Target, an FeS cluster biogenesis domain-containing protein from an Archaeoglobales archaeon: MLISEKAVEYLRENSIKEIRLSLFFDCSIKIKIELRKETSGQGIDFGGINVIADEDTLLFLEGLVIDVDLSNGGLIFRPE

Starting binder, a 112-residue nanobody (VHH): EVQLVESGGGLVQAGGSLRLSCVASGITVSKFPLAWYRQPPGNERDWVATIARRLKFYADSVKGRFTVSRDNAKNTLYLQMNSLEPEDTATYYCWDFVYQIWGQGTLVTVSS

Predicted complex (target, then binder):
Amino acid sequence: MLISEKAVEYLRENSIKEIRLSLFFDCSIKIKIELRKETSGQGIDFGGINVIADEDTLLFLEGLVIDVDLSNGGLIFRPE
Amino acid sequence: EVQLVESGGGLVQAGGSLRLSCVASGITVSKFPLAWYRQPPGNERDWVATIARRLKFYADSVKGRFTVSRDNAKNTLYLQMNSLEPEDTATYYCWDFVYQIWGQGTLVTVSS
């Protein structure tokens, strides 16, 4: 899993220091993204953004990039 | 331009087996997280199974009976369904996580 430079910049502009990624299998497959302005623990650093996710979530996101969709103004996933 | 086309549905006796196929175009099945969903008659669409690059996940109701897989050379996603029960009767859909594209569905009817 990677985070694009645009996504890192977007997160920094919104004072986000940590994101938490969680995989859910309810009505649809979803990645819940929790944005935090403070880091609460050790995670994986991506350009100054601390990322917290369990192993299954990271393996699910393998080969994907977190990016920003300008039309929606939010984070999206795309293939490398 | 992304398309997912399911096939392999039909009528099968309880206890039987069936293999569904989902042929993809516009995406590469080896690089995209893909899933099977099903919609029983008169009910909501339920998640069945997911395949990502190195992971497979299953709904509790199908664990041990269903297996999701793919053939990268044919750009095709499969669902092997064994020990079928009447409660497995549904239209089965494949789905792409990245673009959130649905197939048209293939009907599976399990008779007792």
């Amino acid at each position: 899993m990677l985070i694009s430079e645009k996504a890192v910049e977007y997160l920094r502009e919104n004072s986000i220091k940590e994101i938490r990624l969680s995989l859910f299998f309810d009505c649809s497959i979803k990645i819940k993204i929790e944005l935090r302005k403070e880091t609460s623990g050790q995670g994986i650093d991506f350009g100054g953004i601390n990322v917290i996710a369990d192993e299954d979530t990271l393996l699910f996101l393998e080969g994907l990039v977190i990016d920003v969709d300008l039309s929606n103004g939010g984070l999206i996933f795309r293939p490398e | 331009e992304v398309q997912l086309v399911e096939s392999g549905g039909g009528l099968v006796q309880a206890g039987g087996s069936l293999r569904l196929s989902c042929v993809a175009s516009g995406i590469t099945v080896s690089k995209f997280p893909l899933a099977w969903y099903r919609q029983p008659p008169g009910n909501e669409r339920d998640w069945v199974a997911t395949i990502a690059r190195r992971l497979k996940f299953y709904a509790d109701s199908v664990k041990g009976r269903f297996t999701v897989s793919r053939d990268n050379a044919k750009n095709t996603l499969y669902l092997q369904m064994n020990s079928l029960e009447p409660e497995d009767t549904a239209t089965y859909y494949c789905w792409d996580f990245v673009y959130q594209i649905w197939g048209q569905g293939t009907l599976v009817t399990v008779s007792s």

The site on the target was largely hydrophobic. It comprised strand residues L23, F25, I29, I31, L64, F77 and P79, helical residues E55, D56, L59 and F60, and loop residues C27, S28, E62, G63 and E80. The nanobody met it with all three CDRs and with framework residues Y37 and W47. Numbering runs sequentially along each chain and follows no antibody scheme.

All structures and changes in binding were predicted by computation, and none was checked by measurement. Each candidate was made by swapping binder residues in the working design, the best obtained up to that point, and was compared with that design.

## Candidate 1: A52L

The binder's A52, in CDR2, rested against target F60. When A52L was put into the binder, predicted affinity for the target fell sharply. The variant could not be placed reliably on the target, so there were no new contacts to inspect. The space beside F60 may have held a methyl group but not the branched side chain of leucine.

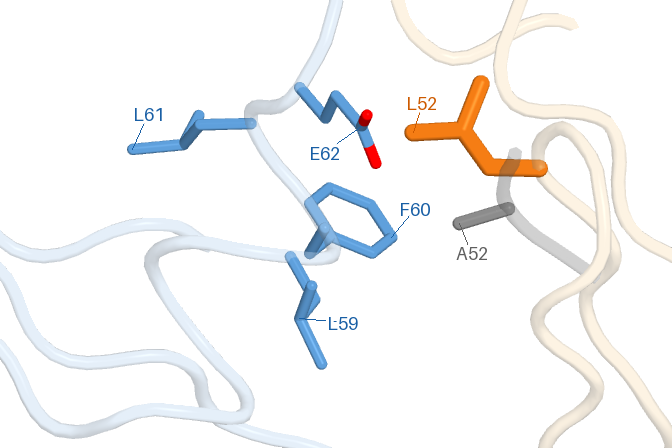
The A52L swap with target L59, F60, L61 and E62, showing the old side chain in gray, the new one in orange and target residues in blue. Only one of the repeated predictions is pictured each time, with dashes for its possible hydrogen bonds; the discussion ignores those that don't recur across predictions.

## Candidate 2: V98M

In CDR3, V98 touched target L64. Binding was examined for the V98M variant, and the computed result was a loss relative to the working design. Methionine kept L64 and also reached target F77, R78 and P79, but binder P33 lost target L64 and binder F97 lost target F77. The longer side chain apparently made its contacts at its neighbors' expense.

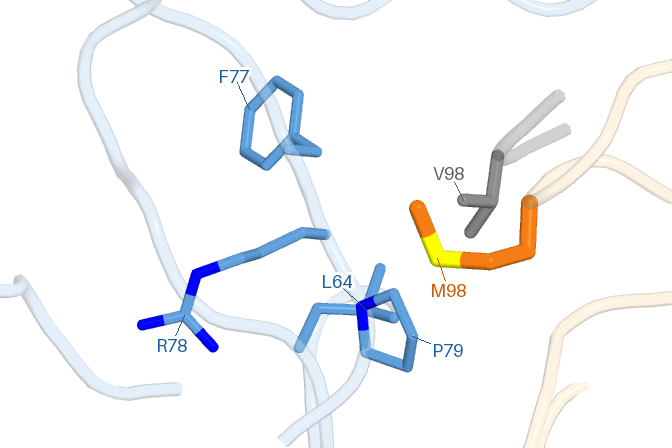
The V98M swap beside target L64, F77, R78 and P79.

## Candidate 3: F97W

The CDR3 residue F97 sat among target I31, F60, L64 and F77. Against the working design, the F97W variant roughly tied on predicted affinity, and phenylalanine was retained. Tryptophan kept all of those partners except L64 and formed a hydrogen bond to the backbone of target I29, while binder Y37 lost its own bond to that backbone. Binder F57 also exchanged target F25 and D56 for I29. The pocket seemed to accept a larger aromatic ring, with gains and losses about cancelling.

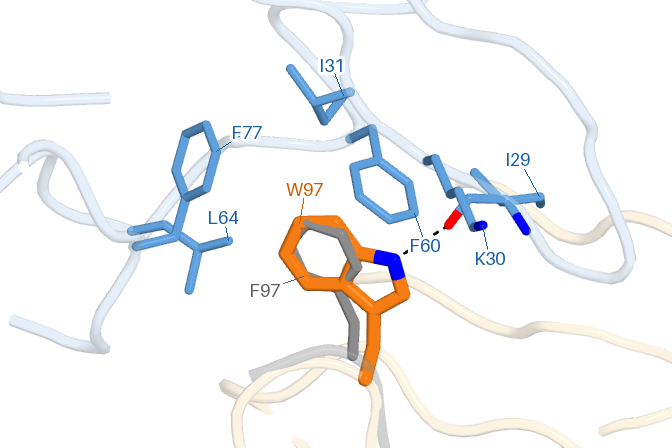
The F97W swap among target I29, K30, I31, F60, L64 and F77.

## Candidate 4: A52E+L55W

This pair of CDR2 swaps replaced A52, which touched target F60, and L55, which lay against target D56 and L59. Were the binder to take on A52E+L55W, the prediction indicated, the result would be a large loss of binding. No dependable complex emerged. A carboxylate near target F60 and the acidic E62 could have been costly, as could a bulky indole against the helix, but the two effects were not separable.

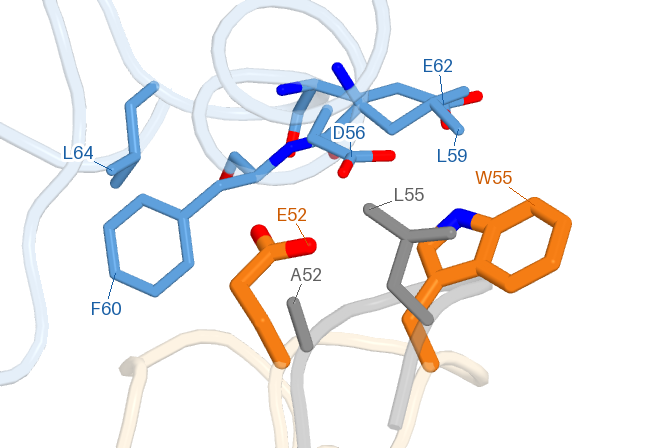
The A52E+L55W swaps with target D56, L59, F60, E62 and L64.

## Candidate 5: F97Q

Glutamine replaced the binder ring that contacted target I31, F60, L64 and F77. Introducing F97Q greatly decreased the binder's predicted affinity, and its position on the target became uncertain. A polar amide gives up bonds to water when buried, and these hydrophobic side chains probably offered little in return.

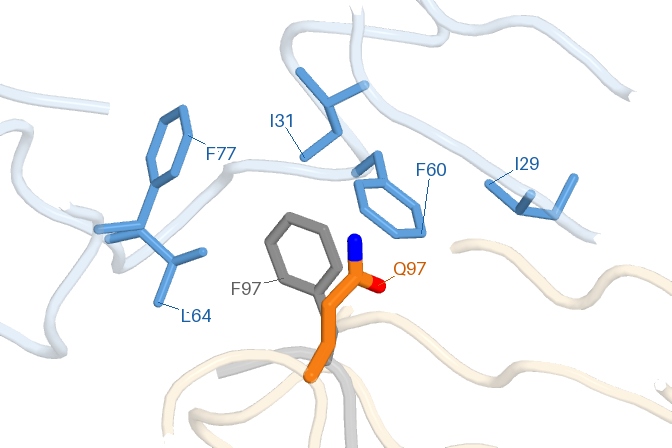
The F97Q swap with target I29, I31, F60, L64 and F77.

## Candidate 6: F97I

Isoleucine took the place of F97 in the same cluster of target I31, F60, L64 and F77. The computation suggested that if F97I were made, binding would probably be severely compromised. It yielded no trustworthy bound arrangement. Hydrophobicity alone appeared insufficient, since a short, β-branched side chain lacks the reach and flat face shared by phenylalanine and tryptophan.

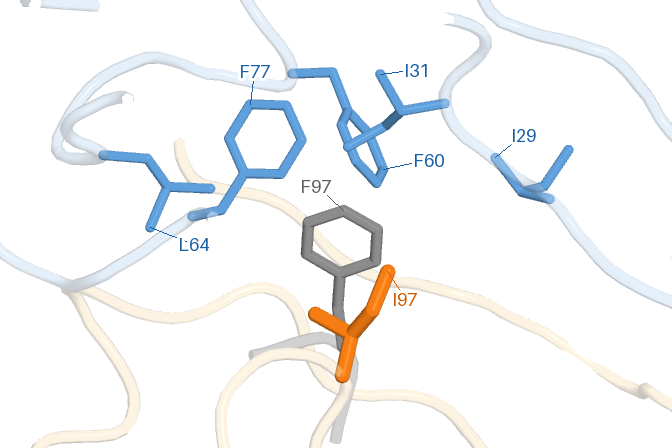
The F97I swap among target I29, I31, F60, L64 and F77.

## Candidate 7: T50F+R53N

In CDR2, T50 touched target F25, I29 and F60, and R53 lay against target E62. When T50F+R53N was put into the binder, predicted affinity rose, and this candidate became the working design.

F50 kept threonine's partners and added target L23. N53 touched target L59 and hydrogen-bonded to the backbone of L59 and E62. In the binder framework, Y37 gained packing against target I29, and W47 gained hydrogen bonds to the backbone of target D26 and C27. The phenyl ring plausibly filled a hydrophobic hollow, and the short amide may have suited the exposed backbone, but neither swap was tested alone.

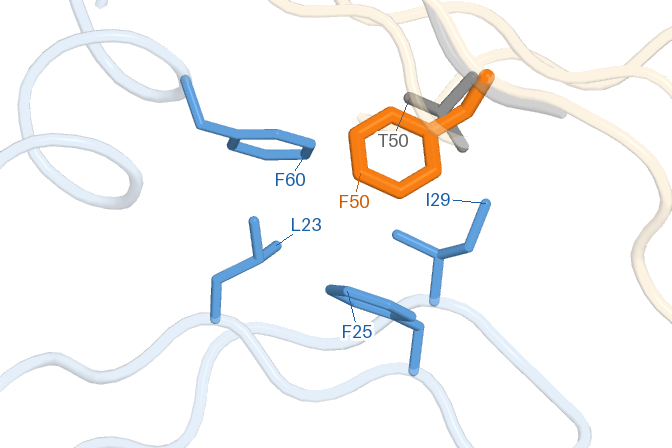
The T50F swap with target L23, F25, I29 and F60.

## Candidate 8: F97L

Leucine was substituted for F97, the CDR3 partner of target I31, F60, L64 and F77. Binding was examined for the F97L variant, and the predicted result was a heavy loss relative to the working design. The complex was too uncertain to assign contacts. Because leucine lacks isoleucine's β-branch yet fared similarly, the missing aromatic ring seemed a likelier cause than branching.

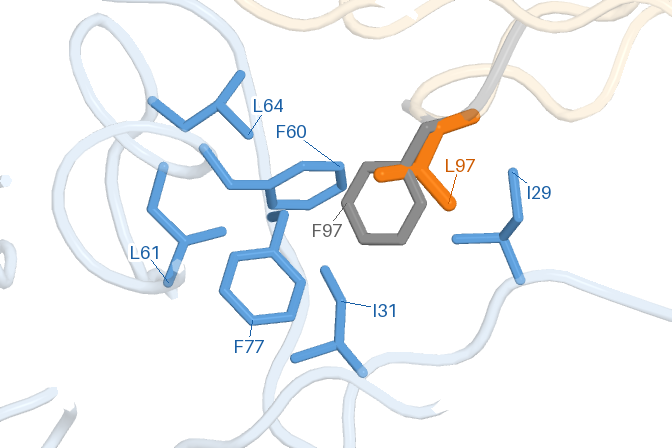
The F97L swap with target I29, I31, F60, L61, L64 and F77.

## Candidate 9: Y99N

Y99, in CDR3, only grazed target P79. Against the working design, the Y99N variant lost on predicted affinity by a wide margin. Asparagine made no consistent contact with the target. Binder Y37 and W95 also came away from target I29, and binder W47 lost its backbone bond to target C27. The slight direct contact did not explain so large an effect, and tyrosine may instead have supported the shape of CDR3.

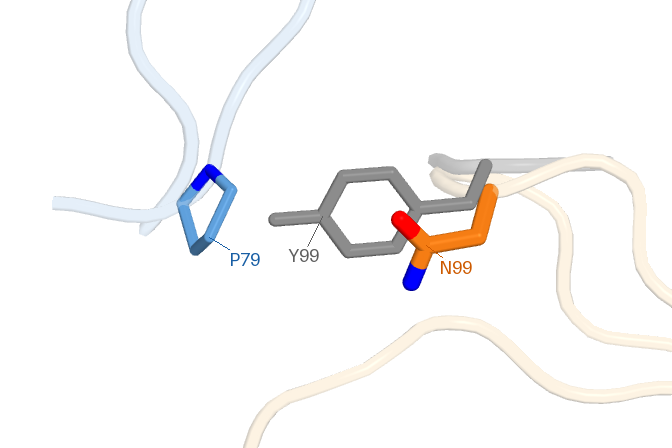
The Y99N swap near target P79.

## Candidate 10: F32W

In CDR1, F32 leaned on target P79. Were the binder to take on F32W, the expected result would be a substantial loss of binding. Tryptophan still touched P79, but binder N53 traded its hydrogen bond to the target L59 backbone for one to target E62. Binder Y37 lost its packing with target I29, and binder W47 its backbone bond to target C27. The larger ring may have shifted the nanobody without finding new partners of its own.

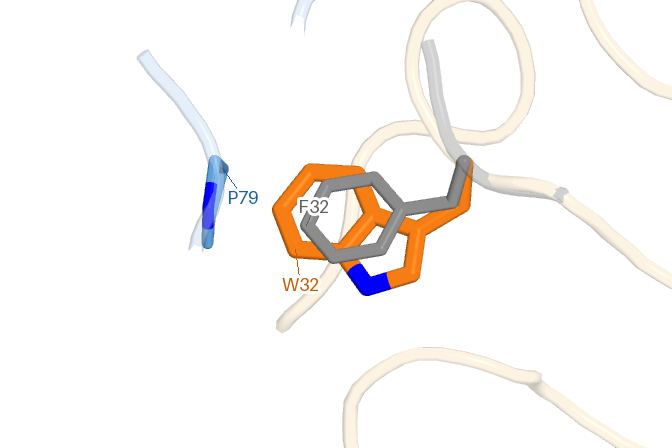
The F32W swap beside target P79.

## Candidate 11: F32H+F97I

Two binder phenylalanines were replaced together: F32, against target P79, and F97, among target I31, F60, L64 and F77. Introducing F32H+F97I markedly decreased computed affinity and left no credible bound structure. F97I alone had behaved similarly in an earlier background and could have accounted for the loss, so the effect of histidine remained unknown.

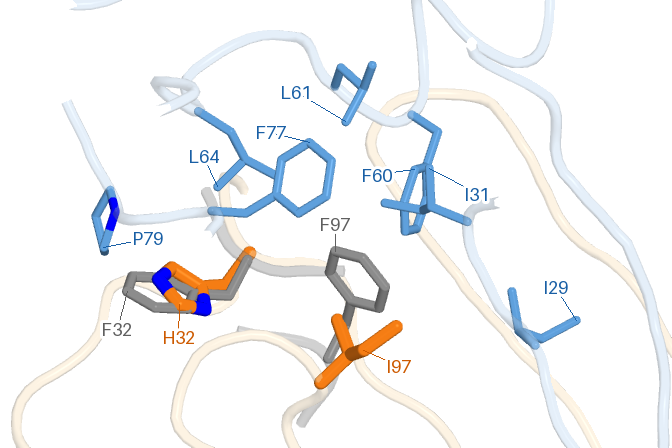
The F32H+F97I swaps with target I29, I31, F60, L61, L64, F77 and P79.

## Candidate 12: A35Y

The CDR1 residue A35 scarcely reached target I29. The prediction was that if A35Y were made, binding would probably be improved, and the swap joined T50F+R53N in the working design.

Tyrosine lay against I29 and hydrogen-bonded to its backbone. Binder Y37 gave up both of its contacts with I29 and bonded to target S28 instead. Binder W47 gained contact with S28 but lost its bond to the target D26 backbone, and binder N53 gained a bond to target E62. Tyrosine probably bridged a gap left by alanine, with its ring covering the hydrophobic side chain and its hydroxyl meeting the polar backbone.

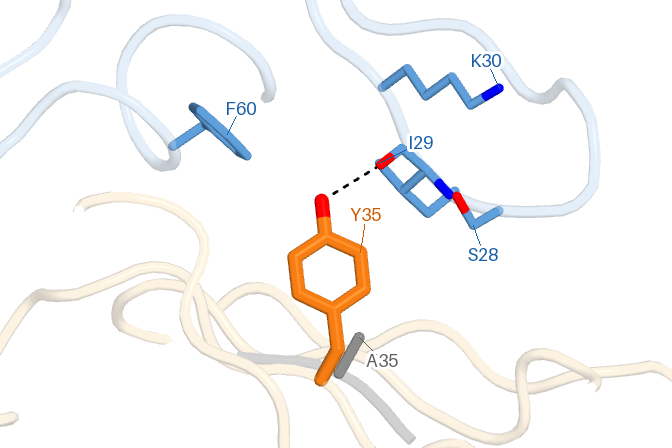
The A35Y swap with target S28, I29, K30 and F60.

## Candidate 13: F50Y

In the working design, F50 of CDR2 now contacted target I29 and F60. When F50Y was put into the binder, modelled affinity fell steeply. Tyrosine kept both partners, binder L55 gained target F60, and binder V98 gained target L64. Binder N53 exchanged its bond to target E62 for one to the L59 backbone. These contacts did not explain the loss, although burying an unpaired hydroxyl among hydrophobic residues was a possible cause.

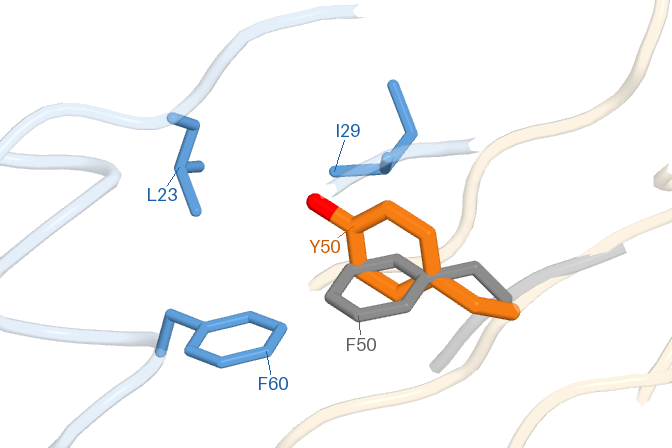
The F50Y swap beside target L23, I29 and F60.

## Candidate 14: V98A

By this stage, V98 in CDR3 rested on target P79. Binding was examined for the V98A variant, and the predicted result was a gain over the working design, so the swap was carried forward. Alanine kept the P79 contact and binder F32 reached target L64, although binder Y37 lost its bond to target S28. Taken with the methionine result, this suggested that less bulk here let neighboring residues settle against the target.

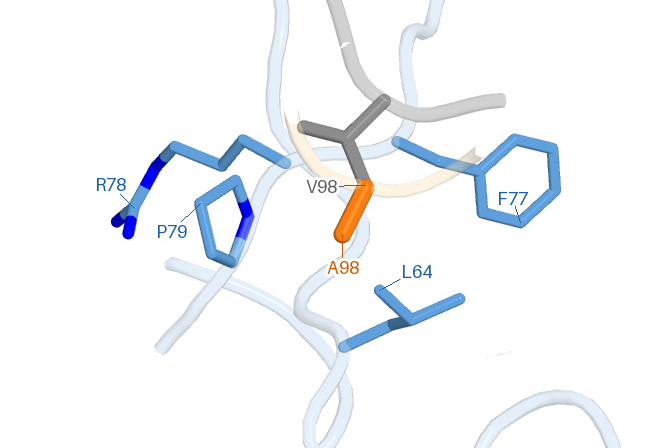
The V98A swap with target L64, F77, R78 and P79.

## Candidate 15: F50W

Tryptophan replaced the CDR2 phenyl ring that met target I29 and F60. Against the working design, the F50W variant lost heavily on computed affinity, and no reliable binding geometry was found. As with tyrosine, the result pointed to a snug, nonpolar space with little room beyond a phenyl ring.

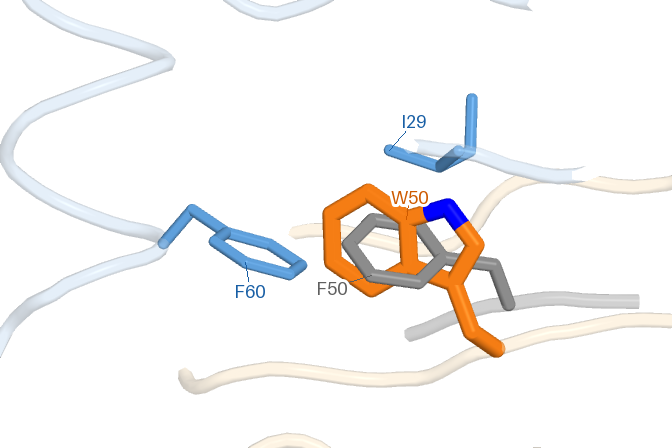
The F50W swap with target I29 and F60.

## Candidate 16: A98F

The binder's A98 touched target P79. Were the binder to take on A98F, the predicted result would be a severe loss of binding. The variant's placement was too doubtful to interpret. The ring probably crowded CDR3 against the target, consistent with methionine faring worse than valine and alanine faring better.

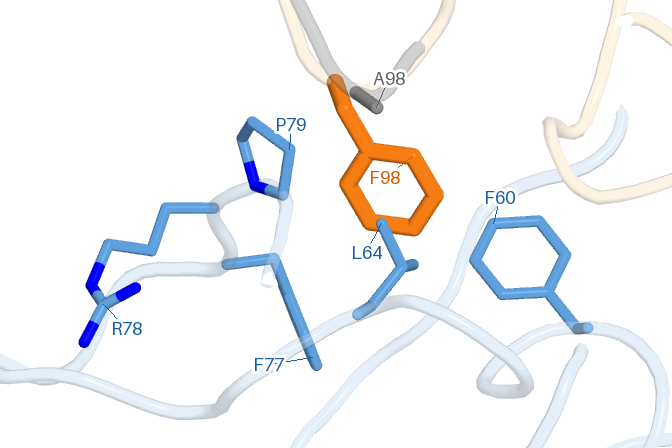
The A98F variant laid onto the earlier design's pose, with target F60, L64, F77, R78 and P79.

## Candidate 17: A52M+L55V

Both CDR2 positions faced the target helix, with A52 on target F60 and L55 on target D56 and L59. Introducing A52M+L55V strongly decreased predicted affinity, with no well-defined complex. Methionine may have overfilled position 52, as proposed for leucine, although a contribution from shortening L55 could not be excluded.

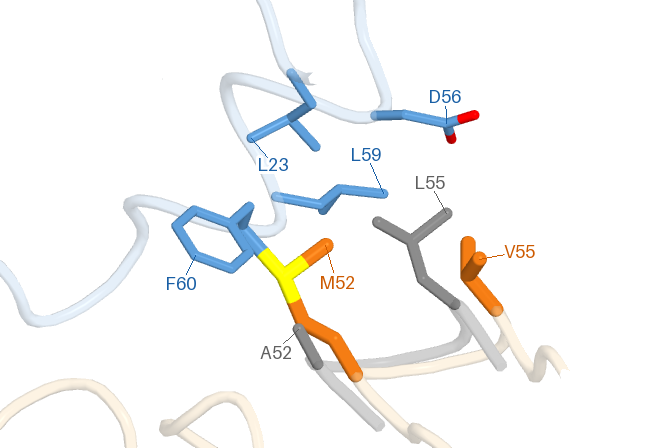
The A52M+L55V swaps with target L23, D56, L59 and F60.

## Candidate 18: F97V

Valine replaced F97, which still contacted target I31, F60, L64 and F77. According to the computation, if F97V were made, binding would probably be badly compromised. No convincing bound structure resulted. Like the other nonaromatic residues tried here, valine was presumably unable to span the cluster as a ring did.

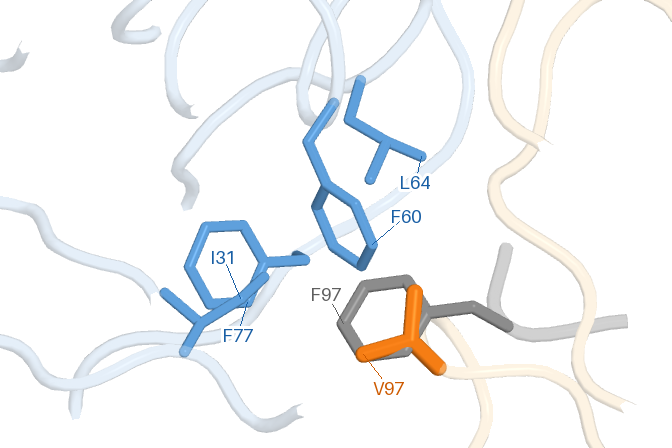
The F97V swap among target I31, F60, L64 and F77.

## The final design and the target's preferences

The best design overall was candidate 14, which carried A35Y+T50F+R53N+V98A and was predicted to bind far better than the starting nanobody, through a confidently modelled interface.

Final sequence: EVQLVESGGGLVQAGGSLRLSCVASGITVSKFPLYWYRQPPGNERDWVAFIANRLKFYADSVKGRFTVSRDNAKNTLYLQMNSLEPEDTATYYCWDFAYQIWGQGTLVTVSS

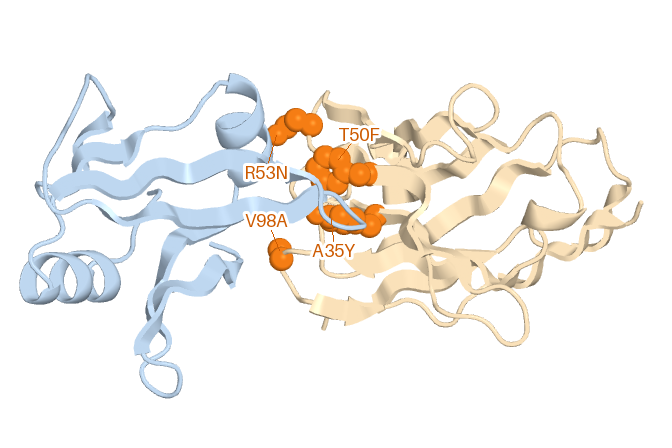
The whole final complex, with the target in pale blue, the binder in pale orange and the side chains that differ from the start as orange spheres.

The predictions favored a binder that covered the target's hydrophobic surface with well-fitted aromatic rings. Binder position 97 needed phenylalanine, or the roughly equivalent tryptophan, against target I31, F60 and F77. Position 50 favored phenylalanine over tyrosine or tryptophan against target I29 and F60. Position 35 favored tyrosine, which offered both packing and a backbone hydrogen bond to target I29. Near target P79, binder F32 and Y99 were best left unchanged.

Around this core, binder W47 and F57 added packing on target I29, L55 lay against target D56 and L59, and R54 formed a salt bridge with target E55. Binder N53 hydrogen-bonded to target E62, although its benefit was never separated from that of F50.

Alanine was the favored residue at binder positions 52 and 98, facing target F60 and P79 respectively. The predictions argued against adding bulk at either position, enlarging the ring at 50 or 32, or removing the ring at 97 or 99. They also gave no reason to pursue extra contacts for their own sake, since a side chain that reached more of the target could displace its neighbors.